Scientist: The target is a DNA primase/polymerase bifunctional N-terminal domain-containing protein: MRSRTAWVRCDGKRPITLAGAPASSTDPGTWSGWSQVRRATAGDGFGTMLGDGLGCWDLDHFDDQGARAFIDRIDEPIIFAERSVSGHGFHIFVRTDEAPGRRTGNIEFYSRHRFIRVTGDQFV

The starting binder is a nanobody: QVQLQESGGGLVQAGGSLRLSCAVSGSSVLLNNMDWYRQAPGKQRELVASLSFNGGTNYADSVKGRFTITRDNAKNTVYLQMNSLKPEDTAVYYCHAKDILAPFQGEDGNYWGQGTQVTVSS

The predicted pose of the binder on its target:
Amino acid sequence: MRSRTAWVRCDGKRPITLAGAPASSTDPGTWSGWSQVRRATAGDGFGTMLGDGLGCWDLDHFDDQGARAFIDRIDEPIIFAERSVSGHGFHIFVRTDEAPGRRTGNIEFYSRHRFIRVTGDQFV
Amino acid sequence: QVQLQESGGGLVQAGGSLRLSCAVSGSSVLLNNMDWYRQAPGKQRELVASLSFNGGTNYADSVKGRFTITRDNAKNTVYLQMNSLKPEDTAVYYCHAKDILAPFQGEDGNYWGQGTQVTVSS
């Protein structure tokens, strides 16, 4: 995950470049490497653009037991799971092929063209 | 194979109490919206109580304040506590599960138990 060149800064959930200009989930020219993003100070956080084998399950209004049960049931190889910035949900990053986004109720799944704010608040 | 098995039905006098159980195998109660339905003779099946996967509950007006839906995650079981029973509560009670992941897996995701009879005598 860290070796990707798909990292950006952000203001809240709005992706921005290292210089603070808007970043696009469909324009790799607005993306950077992990070491650049980690050193940069624009915005209040950072995140990653999905695609190229990286997908994410975005769970909303799950508690820890529900998120654990969810993780145990999905088939995709899990890279990293974390709590979302709001504290009301979870991001489960997985290896998967690109496909259109899907959502049903409190569950969203994206594997391309989507910004996800990364918290680093690991869920094990 | 997901299976739902109800128990706890029976004959009870008006004003009495019963607790129905629905044991779930092959799926987790944490990943299903769980419901109790009932069907009285000559009537359509009606929703009695619901417990969404994230803990939210809903009740039919006819049972509010008398019935409580709960679950025990360790036992993978859902309960319907029925208090202040009335003759009009007489019905076959069915447990129903709707799997929240089914749309993502191309599955039907709806599962029904066999039902348990509740008879409330006056």

Both are numbered sequentially. Where do they meet?

Colleague: On a target surface combining helical Gln65, Ala69, Phe70 and Arg73, strand residues Trp57, Arg102 to Thr104 and Ile107, and loop residues around Phe62. Every structure and binding outcome here is computed, not measured.

Scientist: The first design puts methionine in place of the binder's Leu30, which rests against the target's Gln65 and Ala69 from CDR1. Does that weaken predicted binding?

Colleague: Yes, greatly, and no reliable pose emerges. Both are hydrophobic, so this helix may prefer leucine's compact, branched shape.

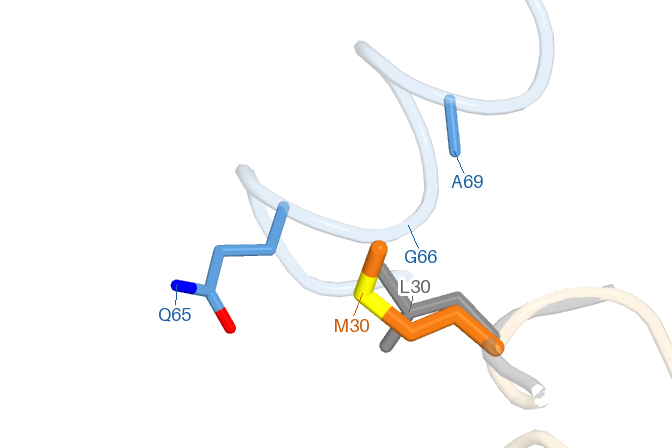
Methionine (orange) in place of Leu30 (gray), with target Gln65, Gly66 and Ala69 (blue). Dashes in these pictures mark polar contacts in a single prediction; some don't hold up in repeat predictions, and the text doesn't count them.

Scientist: In CDR3, Pro103 touches the target's Thr104 and makes a backbone hydrogen bond to Arg102. Does phenylalanine in its place outperform the starting design?

Colleague: Yes, in predicted binding, and it becomes the incumbent. It keeps those contacts and also lies against Arg102, so the ring probably helps by covering more surface.

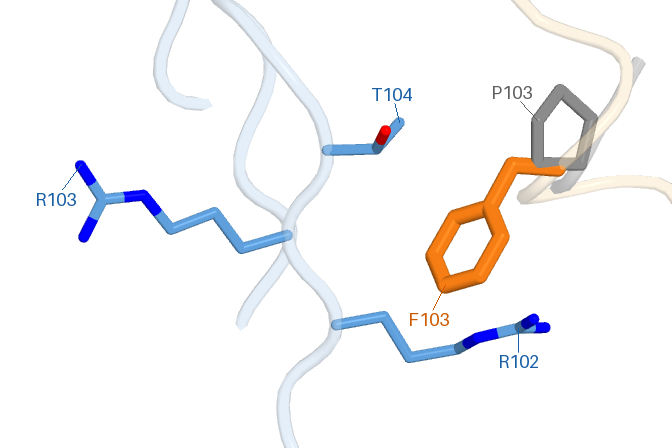
Phenylalanine in place of Pro103, with target Arg102, Arg103 and Thr104.

Scientist: Next come phenylalanine in place of CDR1's Asn32, proline back in place of Phe103, and methionine in place of Phe104. Asn32 has no lasting contact, while Phe104 sits against the target's Trp57, Arg102 to Thr104, Ile107 and Phe109. How does predicted affinity change?

Colleague: It rises, and all three carry forward. Phe32 makes no lasting contact and Pro103 only grazes Thr104. Met104 keeps the old packing except Phe109 and takes over the backbone bond to Arg102. Its flexibility may help the loop settle, but no replacement can be credited alone.

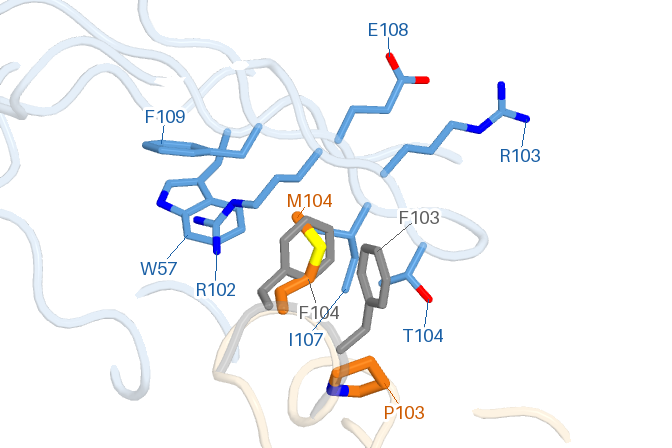
Methionine in place of Phe104 and proline in place of Phe103, with target Trp57, Arg102 to Thr104 and Ile107.

Scientist: Within CDR3, take serine in place of Asp99, phenylalanine in place of Met104, and aspartate in place of Asn110. Asp99 salt-bridges the target's Arg73, and Asn110 has no stable partner. A better or worse predicted binder?

Colleague: Much worse. The salt bridge and the backbone bond to Arg102 disappear, and the binder's Leu101 leaves Trp57. Those losses probably outweigh small packing gains at Gly66, Thr104 and Phe109. Asp110 finds no partner either.

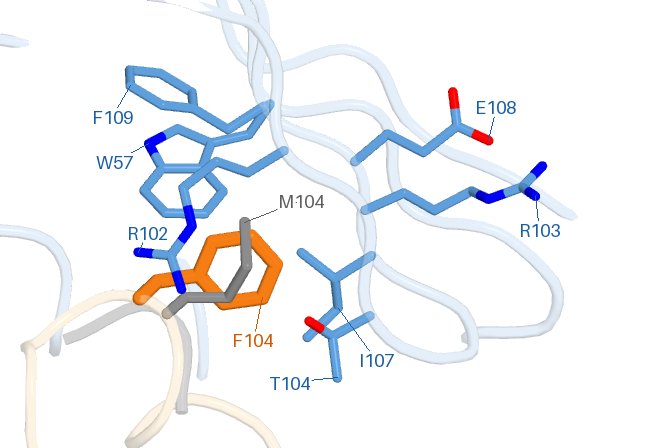
Phenylalanine in place of Met104, with target Trp57, Arg102, Ile107 and Phe109.

Scientist: CDR1's Leu31 nestles against the target's Ala69, Phe70 and Arg73, and Met104 against Trp57 and Ile107. Do threonine in place of Leu31 and aspartate in place of Met104 improve predicted binding?

Colleague: No, it is far worse, with no dependable pose. Both put polar groups against hydrophobic surface, so either could be responsible.

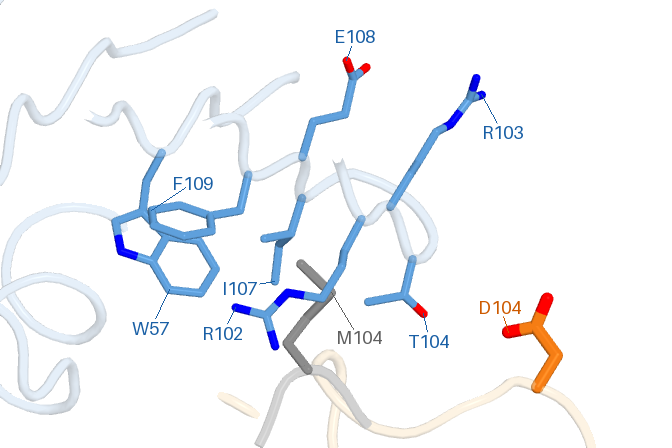
Aspartate in place of Met104, laid onto the incumbent's pose, with target Trp57, Arg102 and Ile107.

Scientist: In the incumbent's CDR2, Asn54 hydrogen-bonds to the backbone of the target's His61. Does aspartate in its place, with phenylalanine in place of Met104, weaken predicted binding?

Colleague: Yes, sharply. Asp54 only brushes His61, perhaps because it lacks asparagine's hydrogen-donating amide. Phe104 reaches Phe109 but gives up Arg103 and the bond to Arg102, so the blame may be shared.

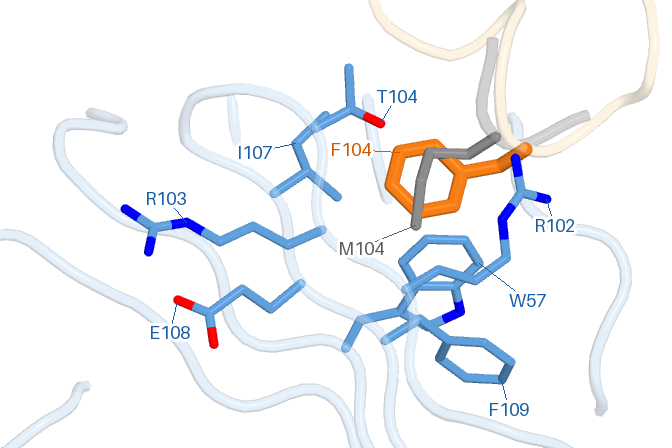
Phenylalanine in place of Met104, with target Trp57, Arg102, Thr104 and Phe109.

Scientist: Now arginine goes in place of both Leu30 and Leu101, and leucine in place of Phe53. Leu30 meets the target's helix, CDR2's Phe53 meets Phe62 and Asn106, and CDR3's Leu101 meets Trp57, Phe70 and Arg73. Does this outperform the incumbent?

Colleague: No, it underperforms badly in predicted binding, and its placement is uncertain. Arg101 would bring positive charge among aromatic rings and beside Arg73, a plausible cause, though the other replacements also disturb packing.

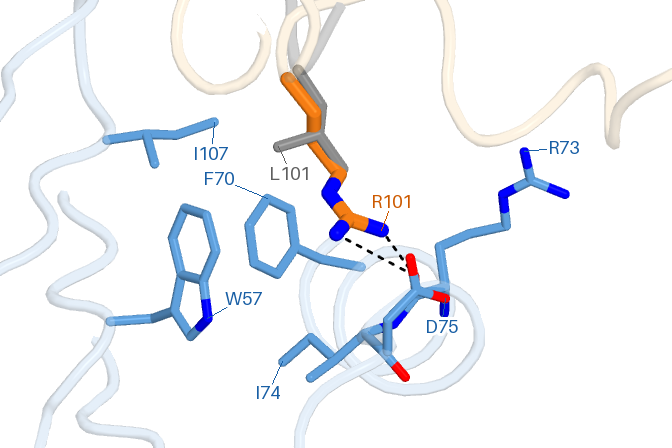
Arginine in place of Leu101, with target Trp57, Phe70 and Arg73.

Scientist: How does predicted affinity change with just threonine in place of Phe53, the ring against the target's Phe62 and Asn106?

Colleague: It falls steeply, leaving no trustworthy pose. Threonine is probably too small and polar to replace that aromatic packing.

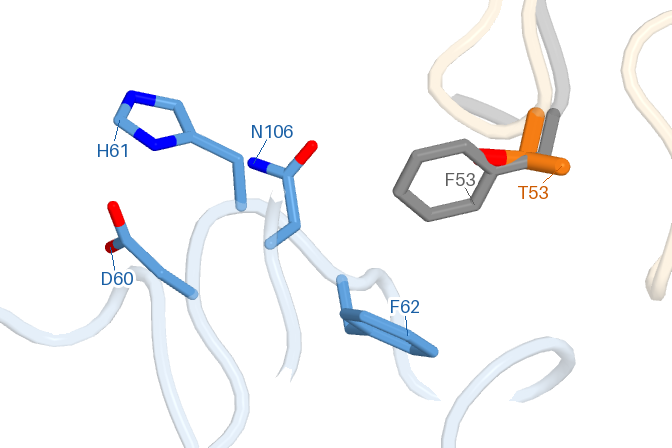
Threonine in place of Phe53, laid onto the incumbent's pose, with target Phe62 and Asn106.

Scientist: Is the binder predicted to be better or worse with methionine in place of Asn54, the partner of the target's His61 backbone?

Colleague: Far worse. Met54 lies against His61 and Phe62, but the hydrogen bond is gone. Extra packing apparently cannot make up for it.

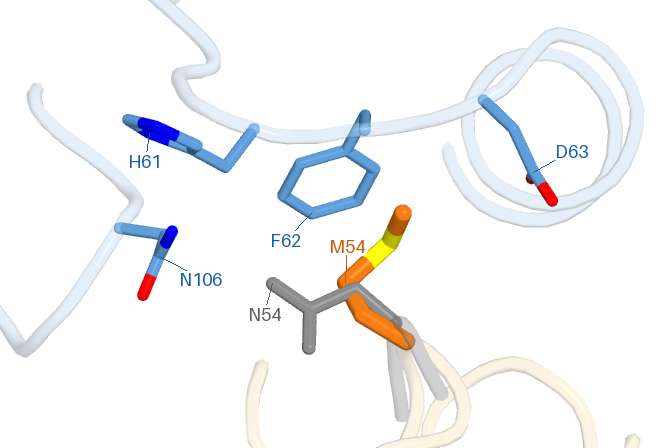
Methionine in place of Asn54, with target His61, Phe62 and Asn106.

Scientist: CDR1's Ser27 and CDR3's Gln105 both hydrogen-bond to the target's Arg73. Do glycine in place of Ser27 and arginine in place of Gln105 make a better predicted binder?

Colleague: Yes, and this becomes the incumbent. Gly27 has no lasting contact, while Arg105 bonds to Arg73's backbone and forms a salt bridge with Asp75. Pro103 also settles against Thr104. The new charge pair may outweigh repulsion from nearby Arg73, though glycine's share is unknown.

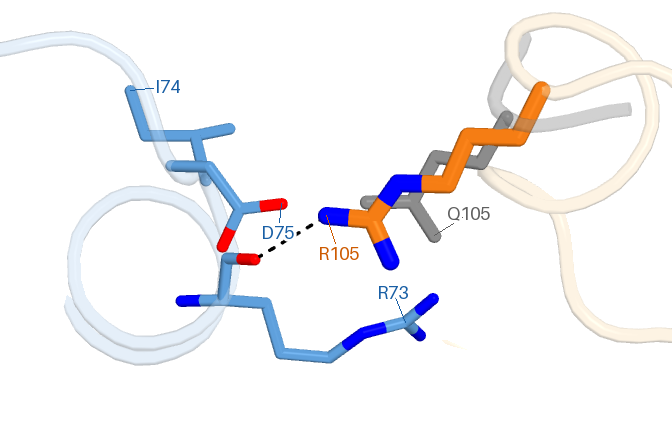
Arginine in place of Gln105, with target Arg73, Ile74 and Asp75.

Scientist: Asn54 and Met104 bond to the target's His61 and Arg102, respectively. Do serine in place of Asn54 and phenylalanine in place of Met104 weaken predicted binding?

Colleague: Yes, by a wide margin. Phe104 keeps methionine's packing and adds Phe109, but both hydrogen bonds vanish. Ser54 merely skims His61, perhaps being too short.

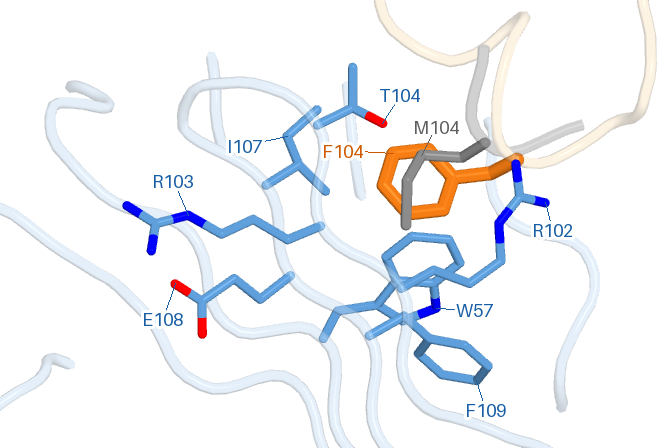
Phenylalanine in place of Met104, with target Trp57, Arg102, Ile107 and Phe109.

Scientist: Take arginine in place of Phe53, beside the target's Phe62, and lysine in place of Asp99, which pairs with Arg73. Does this outperform the incumbent?

Colleague: No, predicted binding is far poorer, with no convincing pose. One removes an aromatic contact and the other would turn attraction into repulsion; either might suffice.

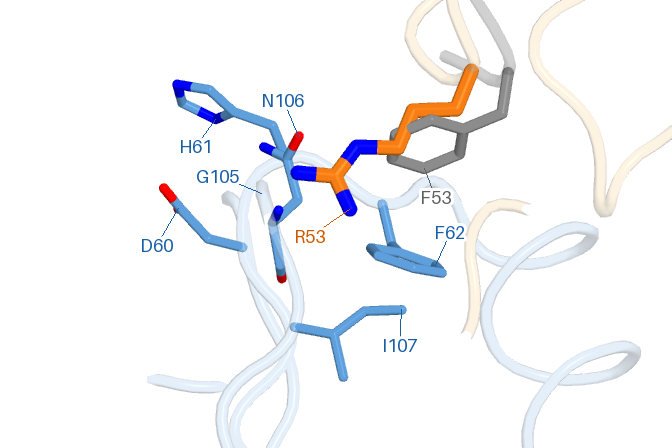
Arginine in place of Phe53, laid onto the incumbent's pose, with target Phe62 and Asn106.

Scientist: What happens to predicted affinity with glutamine in place of Asn54, at the target's His61?

Colleague: It drops a long way. Gln54 only grazes Asp60, His61 and Asn106. The amide survives, but the extra carbon probably puts it out of position for the hydrogen bond.

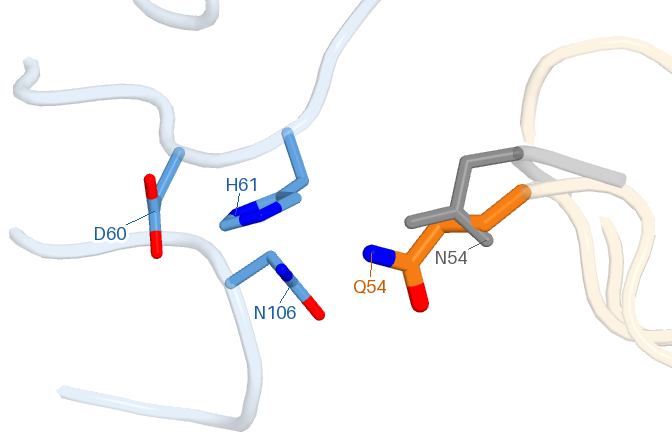
Glutamine in place of Asn54, with target Asp60, His61 and Asn106.

Scientist: And proline in place of that same Asn54: a better or worse predicted binder?

Colleague: Much worse. Pro54 hardly meets His61, and the binder's Ile100 loses its packing against Phe62. Proline cannot donate a hydrogen bond and may also distort the loop.

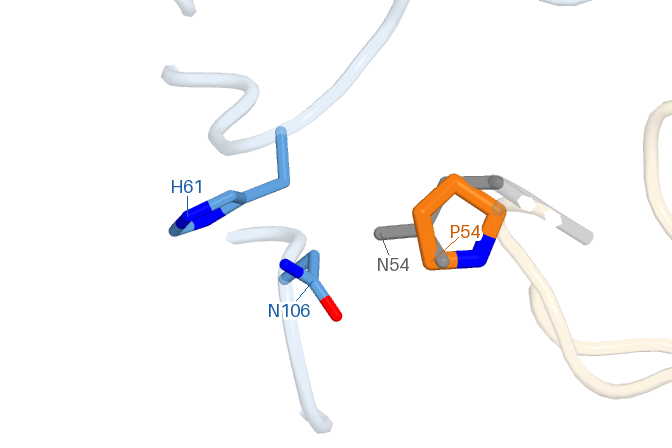
Proline in place of Asn54, with target His61 and Asn106.

Scientist: Leu31 lies along the target's helix and Asp99 pairs with its Arg73. Do aspartate in place of Leu31 and threonine in place of Asp99 improve predicted binding?

Colleague: No, it is far weaker, and no pose is credible. Charge against Ala69 and Phe70, or the missing partner for Arg73, could explain it.

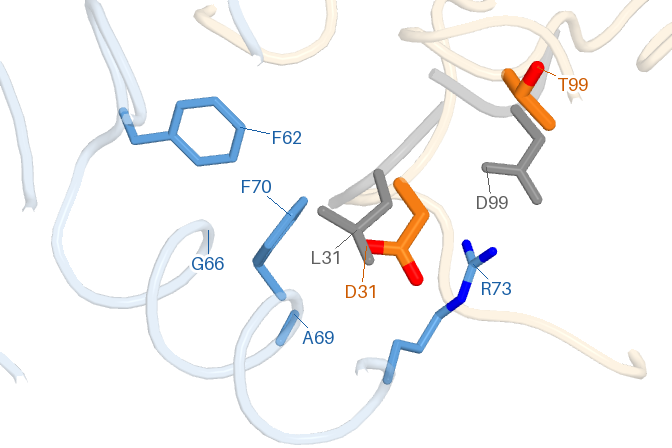
Aspartate in place of Leu31 and threonine in place of Asp99, laid onto the incumbent's pose, with target Ala69, Phe70 and Arg73.

Scientist: Which design is best overall?

Colleague: The one carrying Gly27, Phe32, Met104 and Arg105, which has a confidently modelled interface and is predicted to bind far better than the start: QVQLQESGGGLVQAGGSLRLSCAVSGGSVLLFNMDWYRQAPGKQRELVASLSFNGGTNYADSVKGRFTITRDNAKNTVYLQMNSLKPEDTAVYYCHAKDILAPMRGEDGNYWGQGTQVTVSS

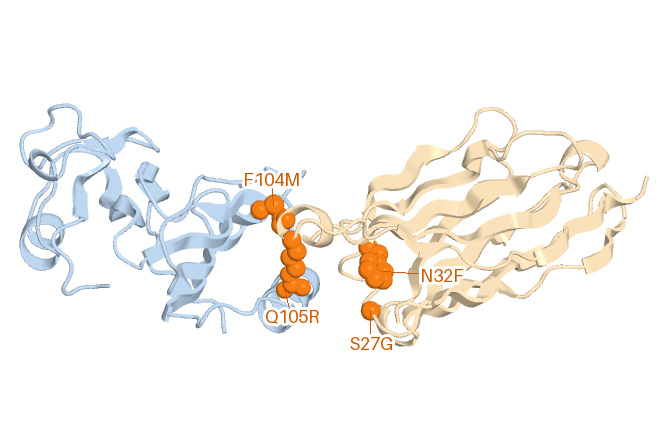
The final complex, target pale blue and binder pale orange, with side chains that differ from the start as orange spheres.

Scientist: So what does this target want?

Colleague: The predictions favor hydrophobic packing edged by well-placed polar groups. The binder's Leu30 and Leu31 cover the helix, Phe53 and Ile100 meet Phe62, and Leu101 and Met104 meet Trp57. Around them, Asn54 bonds to His61's backbone, framework Asn73 to Gln65, and Met104's backbone to Arg102, while acidic Asp99 pairs with Arg73 and basic Arg105 with Asp75.

The clearest things to avoid, from single replacements, are methionine at 30, threonine at 53, and giving up asparagine at 54, even for glutamine. Combined replacements also argue, less directly, against charging the hydrophobic positions, removing Asp99, or restoring phenylalanine at 104.